Side-chain changes in a minibinder against a SnoaL-like domain-containing protein

The target was a SnoaL-like domain-containing protein from Atheliaceae: MYSPTVRTRLELANAWMGTFNHWDLSGMLSYMTEAQDFLYSYMPASLGMAPKSRREFLHYSTFMKNVIPNLEISVISVYDSASSMGPVVAHVEGRAISTRTGALFYQEYMMLIYIRSERGQLKIHRVDEFADTRFVHEYFTAEKQHGRRAMATPVCSKL

The starting design was a 75-residue minibinder: MTEEERERLDREYRSFLRFQKRLLERAKDDPEKAEIVRDFIRAGRRQYDYGGNPASPSFLEMQIEDLLPDVVYRQ

Backbone model:
């Protein structure tokens, strides 16, 4: 059976979001433009995270796959724009348990997913991810501190 | 941005630059690892140019620690 072709903006957005459930990085990137103007942004701007290129997003996603390989993404609702220039907007939740700390990962997102046609195929060319700023800051500060402590401790027995 | 915030950001970026230099030296004999390190160097500069919190380079540090632990933690 041939894989179905993604034909609509909503189909593309849902397919792309679904690739996070098994960290299908190859599939995830296949929905994203390979053009150099691809941009993944983290919002609100006060979070202080610079936008990522396609390659930087791959590195970040590889890291996240190692921290939360059991991530479950649920799409709560999704909306299309009247204009093809506007985003698909999705309310999403993610749930996981960190392999590094055992801490519960849970947050809700608002995703703005910008899509354009490239040679007759729809591709994602920009994503604005609105995350829970307090959760992101606290969770990954704890993850960083755990990693540093583990490397600094002399170990007579491994793990 | 206040002057104090700018000074803090500059200090943290200079610390990140020193970290970058160590990583490049440790990865110099492995072209694939060196390219990953250069990607992180470019990302760190982009983060600094964005005017964001240099703690965001510390997310970059966690990422490279996970991807290249033998480079980051070489004795």
């Amino acid at each position: 059976m041939y894989s179905p072709t993604v034909r609509t903006r909503l189909e593309l957005a849902n397919a792309w979001m679904g690739t996070f459930n098994h960290w299908d990085l190859s599939g995830m990137l296949s929905y994203m433009t390979e053009a150099q103007d691809f941009l993944y942004s983290y919002m609100p701007a006060s979070l202080g995270m610079a936008p990522k290129s396609r390659r930087e997003f791959l590195h970040y996603s590889t890291f996240m796959k190692n921290v939360i390989p059991n991530l479950e993404i649920s799409v709560i609702s999704v909306y299309d724009s009247a204009s093809s220039m506007g985003p698909v907007v999705a309310h999403v939740e993610g749930r996981a348990i960190s392999t590094r700390t055992g801490a519960l990962f849970y947050q809700e997102y608002m995703m703005l997913i910008y899509i354009r046609s490239e040679r007759g195929q729809l591709k994602i060319h920009r994503v604005d991810e609105f995350a829970d700023t307090r959760f992101v800051h606290e969770y990954f500060t704890a993850e960083k501190q755990h990693g540093r402590r583990a490397m600094a401790t002399p170990v007579c027995s491994k793990l | 941005m206040t002057e104090e915030e700018r000074e803090r950001l500059d200090r943290e970026y200079r610390s990140f630059l020193r970290f970058q230099k160590r990583l490049l030296e440790r990865a110099k004999d492995d072209p694939e690892k060196a390219e990953i390190v250069r990607d992180f160097i470019r990302a760190g500069r982009r983060q600094y140019d964005y005017g964001g919190n240099p703690a965001s380079p510390s997310f970059l540090e966690m990422q490279i620690e996970d991807l290249l632990p033998d480079v980051v933690y070489r004795q």

The site took in a target loop around Met49, a helix carrying Arg55, Glu56, His59 and Phe63, a loop bearing Arg100, and a helical stretch from Val136 to Arg148. The binder faced it mainly with its second and third helices and the loop between them. Every structure and binding outcome here came from computation, and nothing was measured. Each design was made from the current lead, initially the starting sequence.

1. We began with Glu61→Asp in the binder's third helix, where the glutamate formed salt bridges with target Lys144 and Arg148. Predicted affinity was lower. The design could not be placed reliably on the target, perhaps because the shorter acid reached those partners less easily.

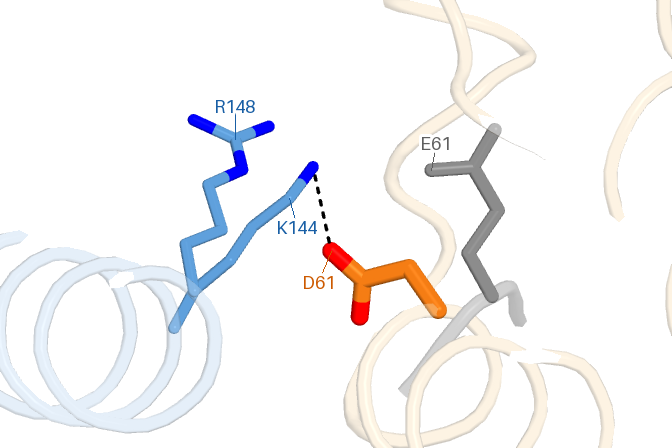
Glu61→Asp is shown near target Lys144 and Arg148, with the old side chain gray, the new one orange and target residues blue. These views use one predicted model apiece and draw its polar contacts as dashes; the text goes by what most predictions agree on, which may be fewer bonds.

2. Arg46→Gly replaced a second-helix arginine that paired with target Glu56. The change was predicted to diminish binding, and no dependable pose emerged. Glycine cannot form that salt bridge and may also have loosened the helix.

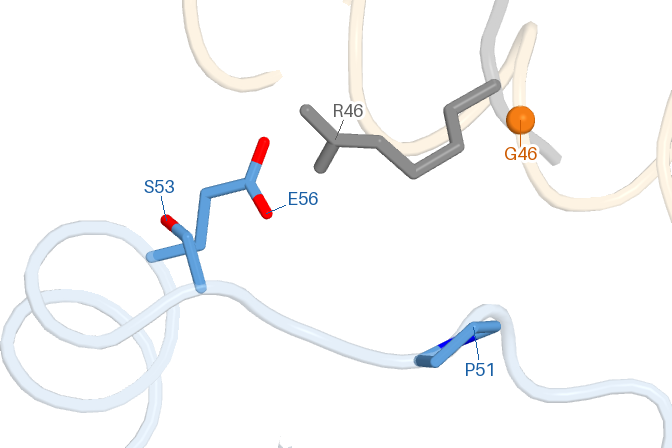
Arg46→Gly is shown with target Pro51, Ser53 and Glu56.

3. Asp66→Asn neutralized a third-helix residue that lay against target Phe63 and Asn66 and hydrogen-bonded to the latter. Predicted binding was improved, and this became the current lead. The binder shifted, although the asparagine kept the same contacts. A neutral amide probably cost less to shield from water beside an aromatic ring than an unpaired charge did.

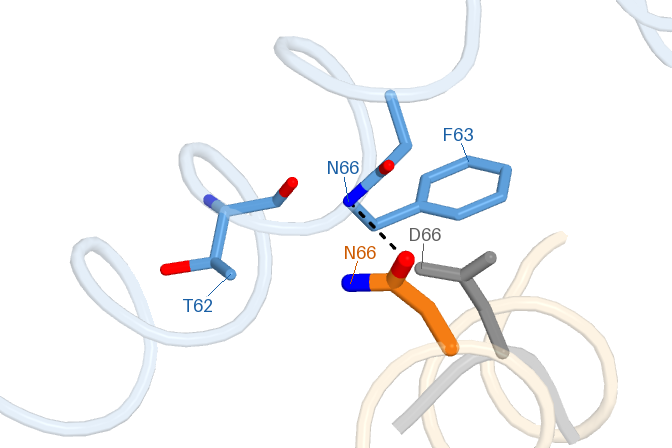
Asp66→Asn is shown with target Thr62, Phe63 and Asn66.

4. Asn53→Ser/Asn66→Glu altered a loop residue touching target Leu47, along with the new asparagine beside target Phe63 and Asn66. Predicted affinity was higher, and both changes were carried forward. Binder Ser53 had no lasting contact, while Glu66 kept the packing and formed a salt bridge with target Arg100. Binder Ile36 and Asp39 also settled against target His59, and binder Pro57 against target Leu47. The longer acid plausibly helped by reaching a charged partner, but the two changes could not be credited separately.

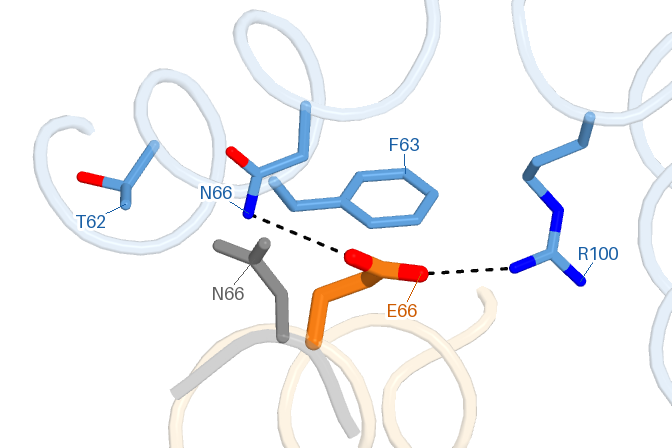
Asn66→Glu is shown with target Thr62, Phe63, Asn66 and Arg100.

5. Glu35→Arg/Gly52→Ala changed a second-helix glutamate that grazed target Arg55 and a loop glycine that grazed target Gly48. Predicted binding was greatly reduced, and the placement became uncertain. Repulsion between the arginines was one possible cause, and strain in a loop deprived of glycine another.

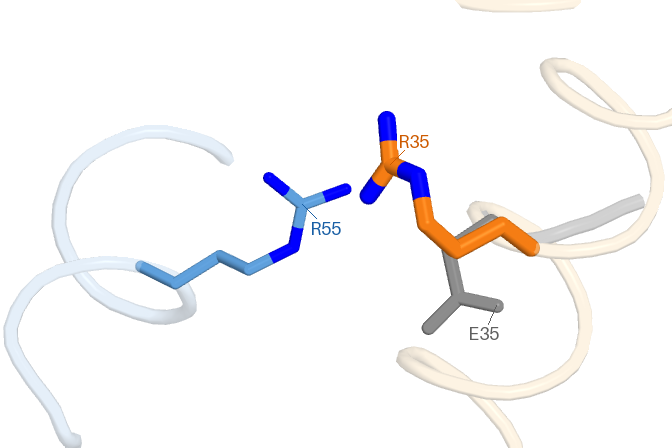
Glu35→Arg is shown near target Arg55, with the variant laid onto the earlier pose.

6. Met62→Phe changed a third-helix residue nestled against target Phe63, Glu143 and Lys144. It was predicted to boost binding, and the design became the current lead. The ring kept those neighbors and added target Arg100, while binder Phe59 gained contact with target His137. A broad, rigid ring probably filled this space more fully than the flexible methionine.

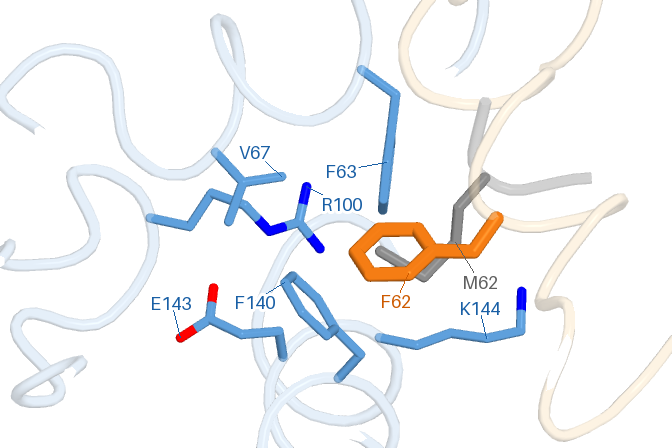
Met62→Phe is shown among target Phe63, Val67, Arg100, Phe140, Glu143 and Lys144.

7. Ser58→Asp/Leu67→Ile involved a loop serine that brushed target Met49 and a third-helix leucine resting on target His59 and Thr62. Predicted affinity was much lower. In a shifted pose, binder Asp58 formed a salt bridge and a backbone hydrogen bond with target Lys144, and binder Ile67 met target Thr62 and Phe63. Binder Ser56 lost its hydrogen bond to target His137, and binder Pro57 left target Leu47 and Met49. Either change might have caused a rearrangement that outweighed the new bonds.

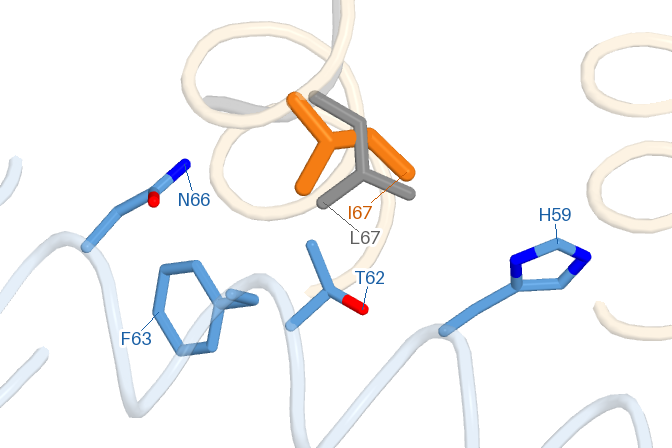
Leu67→Ile is shown with target His59, Thr62, Phe63 and Asn66.

8. Glu61→Met replaced a glutamate that had no persistent target contact in the current lead. Predicted binding was reduced. Methionine only skimmed target Lys144, and the binder's loop lost packing against target Leu47, Met49 and Thr141. Since aspartate had also fallen short, both length and charge may have mattered here.

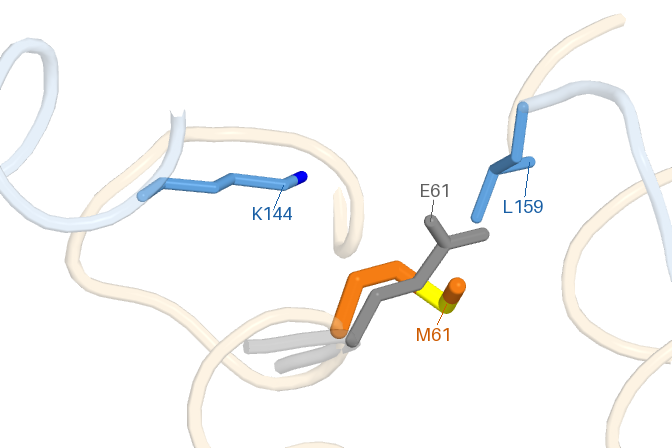
Glu61→Met is shown with target Lys144 and Leu159.

9. Arg42→Gln removed a second-helix charge with no regular partner on the target. Predicted binding was essentially unchanged, and the current lead stayed. Glutamine found no partner either, and binder Phe59 lost contact with target His137. Position 42 seemed to contribute little.

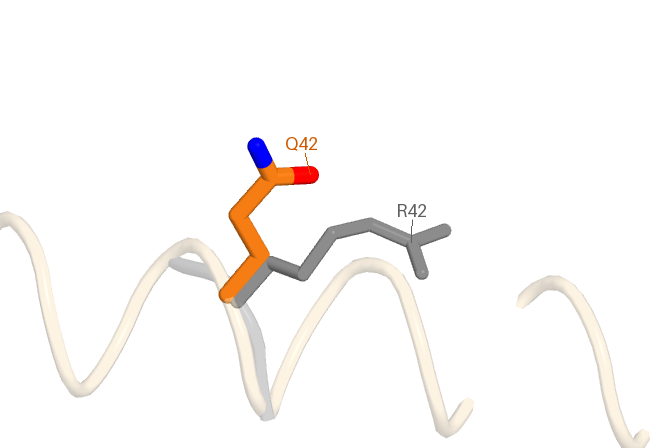
Arg42→Gln is shown with no target residue close enough to draw.

10. Glu66→Asp shortened the residue that touched target Phe63, made a backbone hydrogen bond with target Asn66 and paired with target Arg100. This was predicted to diminish binding sharply, and it left no trustworthy pose. With the charge preserved, the likely problem was reach, as the starting aspartate had also lacked that salt bridge.

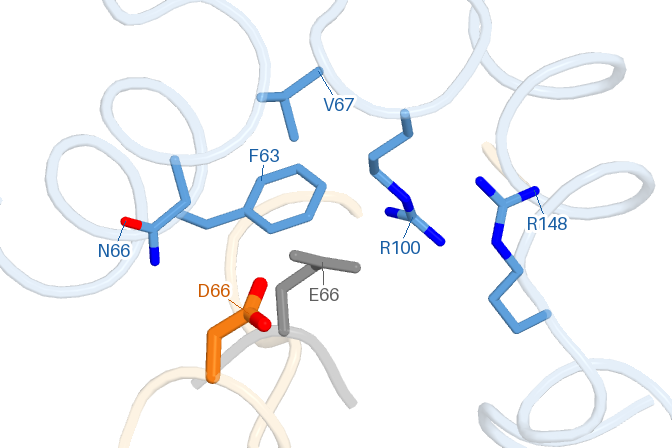
Glu66→Asp is shown with target Phe63, Asn66, Val67, Arg100 and Arg148.

11. Glu66→Asn/Tyr73→Phe changed the same partner of target Arg100, plus a fourth-helix tyrosine that by then had no stable contact. Predicted affinity was lower. The asparagine lay against target Phe63 and hydrogen-bonded to target Asn66, and binder Phe73 touched target Met151. The missing salt bridge was a plausible cause, though the second change may have contributed.

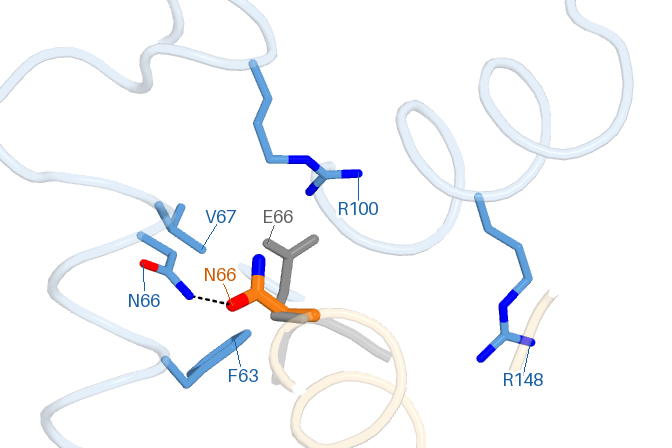
Glu66→Asn is shown with target Phe63, Asn66, Val67, Arg100 and Arg148.

12. Phe59→Gly removed a ring in the binder's loop that rested on target His137, Phe140 and Thr141. Predicted affinity was about the same, and the change was not kept. Glycine made no lasting contact, but binder Pro57 moved from target Leu47 and Met49 to His137 and Phe140. Binder Ser56 lost its hydrogen bond, while binder Ala55 gained a backbone one to target Lys144. The loop apparently compensated by rearranging.

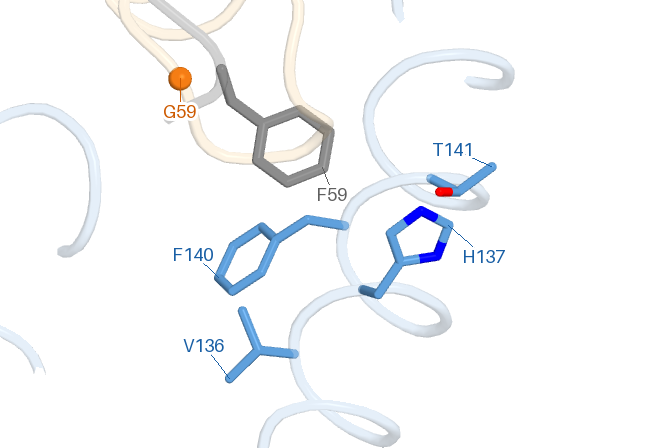
Phe59→Gly is shown with target Val136, His137, Phe140 and Thr141.

13. Glu35→Lys reversed the charge of the residue that lightly touched target Arg55. Predicted binding was strongly reduced, with no reliable placement. Both designs with a positive residue here had now fared badly, suggesting repulsion from the target's arginine.

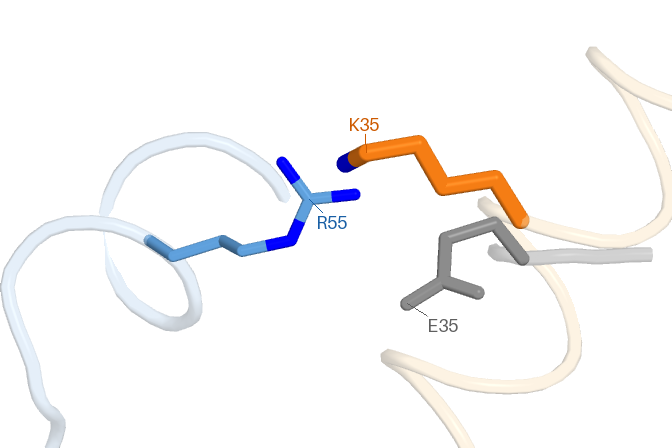
Glu35→Lys is shown near target Arg55, with the variant laid onto the earlier pose.

14. Ser58→Asp/Phe59→Met changed the serine at the edge of target Met49 and the ring on target His137, Phe140 and Thr141. Together they were predicted to diminish binding. Binder Asp58 met target Met49 and paired with target Lys52, while the new methionine retained only target Phe140. Aspartate at 58 may have suited the loop poorly, but it was never tested alone.

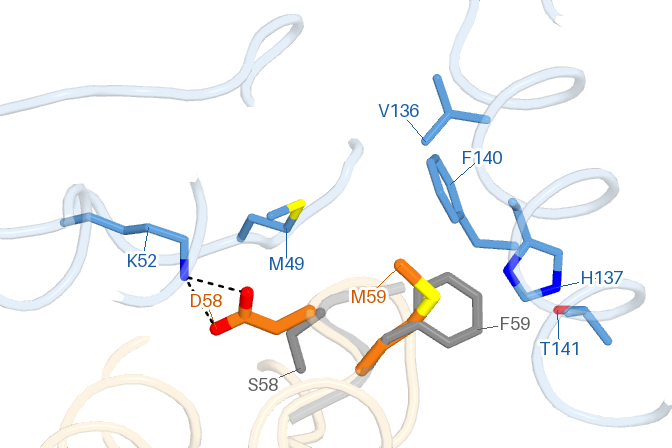
Ser58→Asp/Phe59→Met is shown with target Met49, Lys52, His137, Phe140 and Thr141.

15. Arg26→Ala trimmed a first-helix residue with no consistent target contact. Predicted affinity was far lower. Alanine had no contact either. Binder Pro54 gained target His137, while binder Ser56 and Pro57 lost their partners. Local contacts did not explain the result.

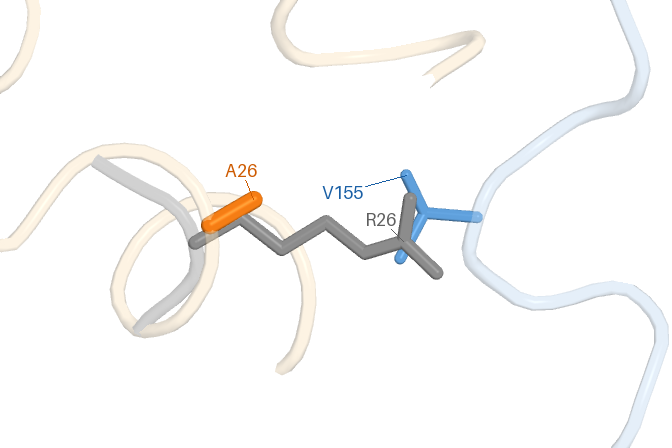
Arg26→Ala is shown with target Val155.

16. Phe40→Met replaced a second-helix ring lying against target His59. Predicted binding was reduced. Methionine still touched the histidine, and binder Phe59 and Glu66 gained packing with target Tyr60 and Arg100, respectively, but the contacts of binder Ser56 and Pro57 disappeared. The flat ring may have seated the helix more firmly.

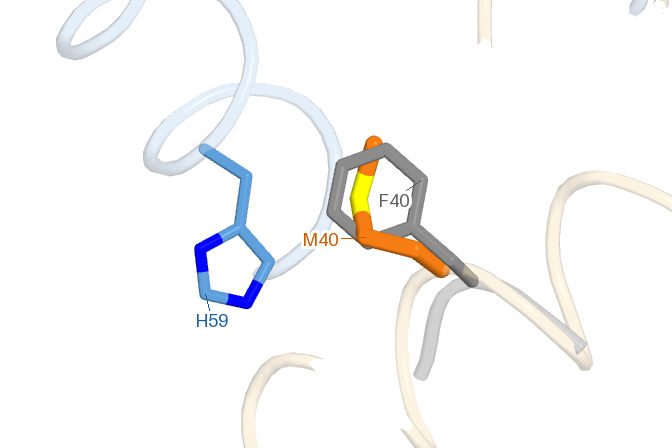
Phe40→Met is shown with target His59.

17. Glu66→Tyr put an aromatic residue in place of the acid that engaged target Phe63, Asn66 and Arg100. The design had much lower predicted affinity. Tyrosine touched all three plus target Val67, but offered the arginine a hydrogen bond instead of a salt bridge. Binder Glu35 paired with target Arg55, while binder Phe59 left target His137 and Thr141. Extra packing apparently could not replace a well-placed charge.

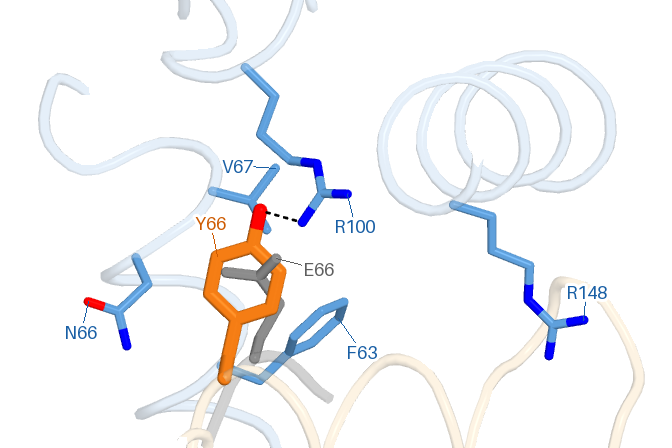
Glu66→Tyr is shown with target Phe63, Asn66, Val67, Arg100 and Arg148.

18. Arg22→Met changed another first-helix arginine without a sustained target contact. Predicted binding was greatly reduced. Methionine found no partner, and binder Ser56 and Pro57 again lost theirs. An effect on the binder's fold or overall charge was possible, but the contacts left the cause unclear.

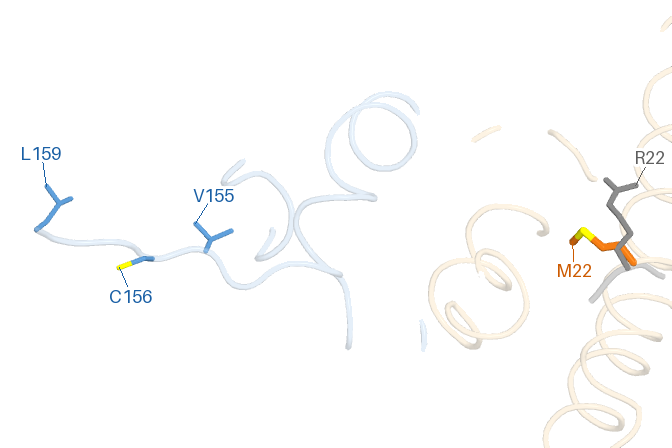
Arg22→Met is shown with target Val155, Cys156 and Leu159.

19. Arg46→Tyr replaced the arginine that paired with target Glu56 and hydrogen-bonded to the backbone of target Pro51. It was predicted to diminish binding severely. Tyrosine lay against target Met49, Ala50 and Pro51 in a shifted pose. Binder Glu35 gained a salt bridge with target Arg55, but binder Asp39 lost its packing there and its contacts with target His59, and approached the like-charged target Glu56. As with glycine, losing the arginine's salt bridge probably unsettled the helix's position.

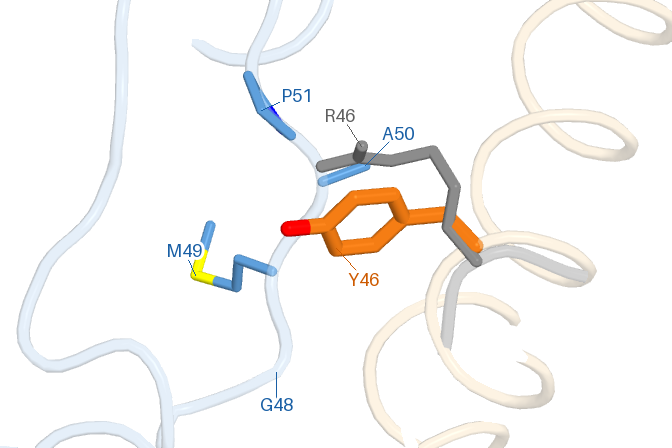
Arg46→Tyr is shown with target Gly48, Met49, Ala50 and Pro51, with the old binder laid onto the new pose.

The best overall was design 6, which carried Asn53→Ser/Met62→Phe/Asp66→Glu and had a confidently modelled interface and far higher predicted affinity than the start: MTEEERERLDREYRSFLRFQKRLLERAKDDPEKAEIVRDFIRAGRRQYDYGGSPASPSFLEFQIEELLPDVVYRQ

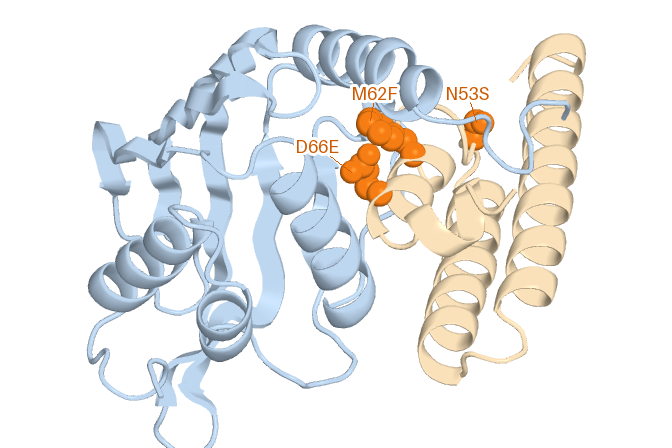
The final complex is shown with the target pale blue, the binder pale orange and the side chains that differ from the start as orange spheres.

So what did this target want? On the binder's third helix, the predictions favored an aromatic ring at 62 against target Phe63, and an acid at 66 long enough to reach target Arg100. On the second helix, they favored arginine at 46 to pair with target Glu56, and phenylalanine at 40 against target His59. The modelled interface also rested on binder Asp39 at target Arg55, binder Gln47 and Tyr50 along the target's Met49 loop, and binder Gln63 and Leu67 against the target's His59 helix, though none of these was changed alone.

The predictions argued against a positive charge at binder position 35, a shorter acid or tyrosine at 66, and giving up Arg46. They also favored keeping binder Glu61, Arg22 and Arg26 despite their lack of steady contacts, whereas glutamine at 42 and glycine at 59 were tolerated. At positions 46 and 66, a matching charge with enough reach appeared to do more for predicted binding than extra contact.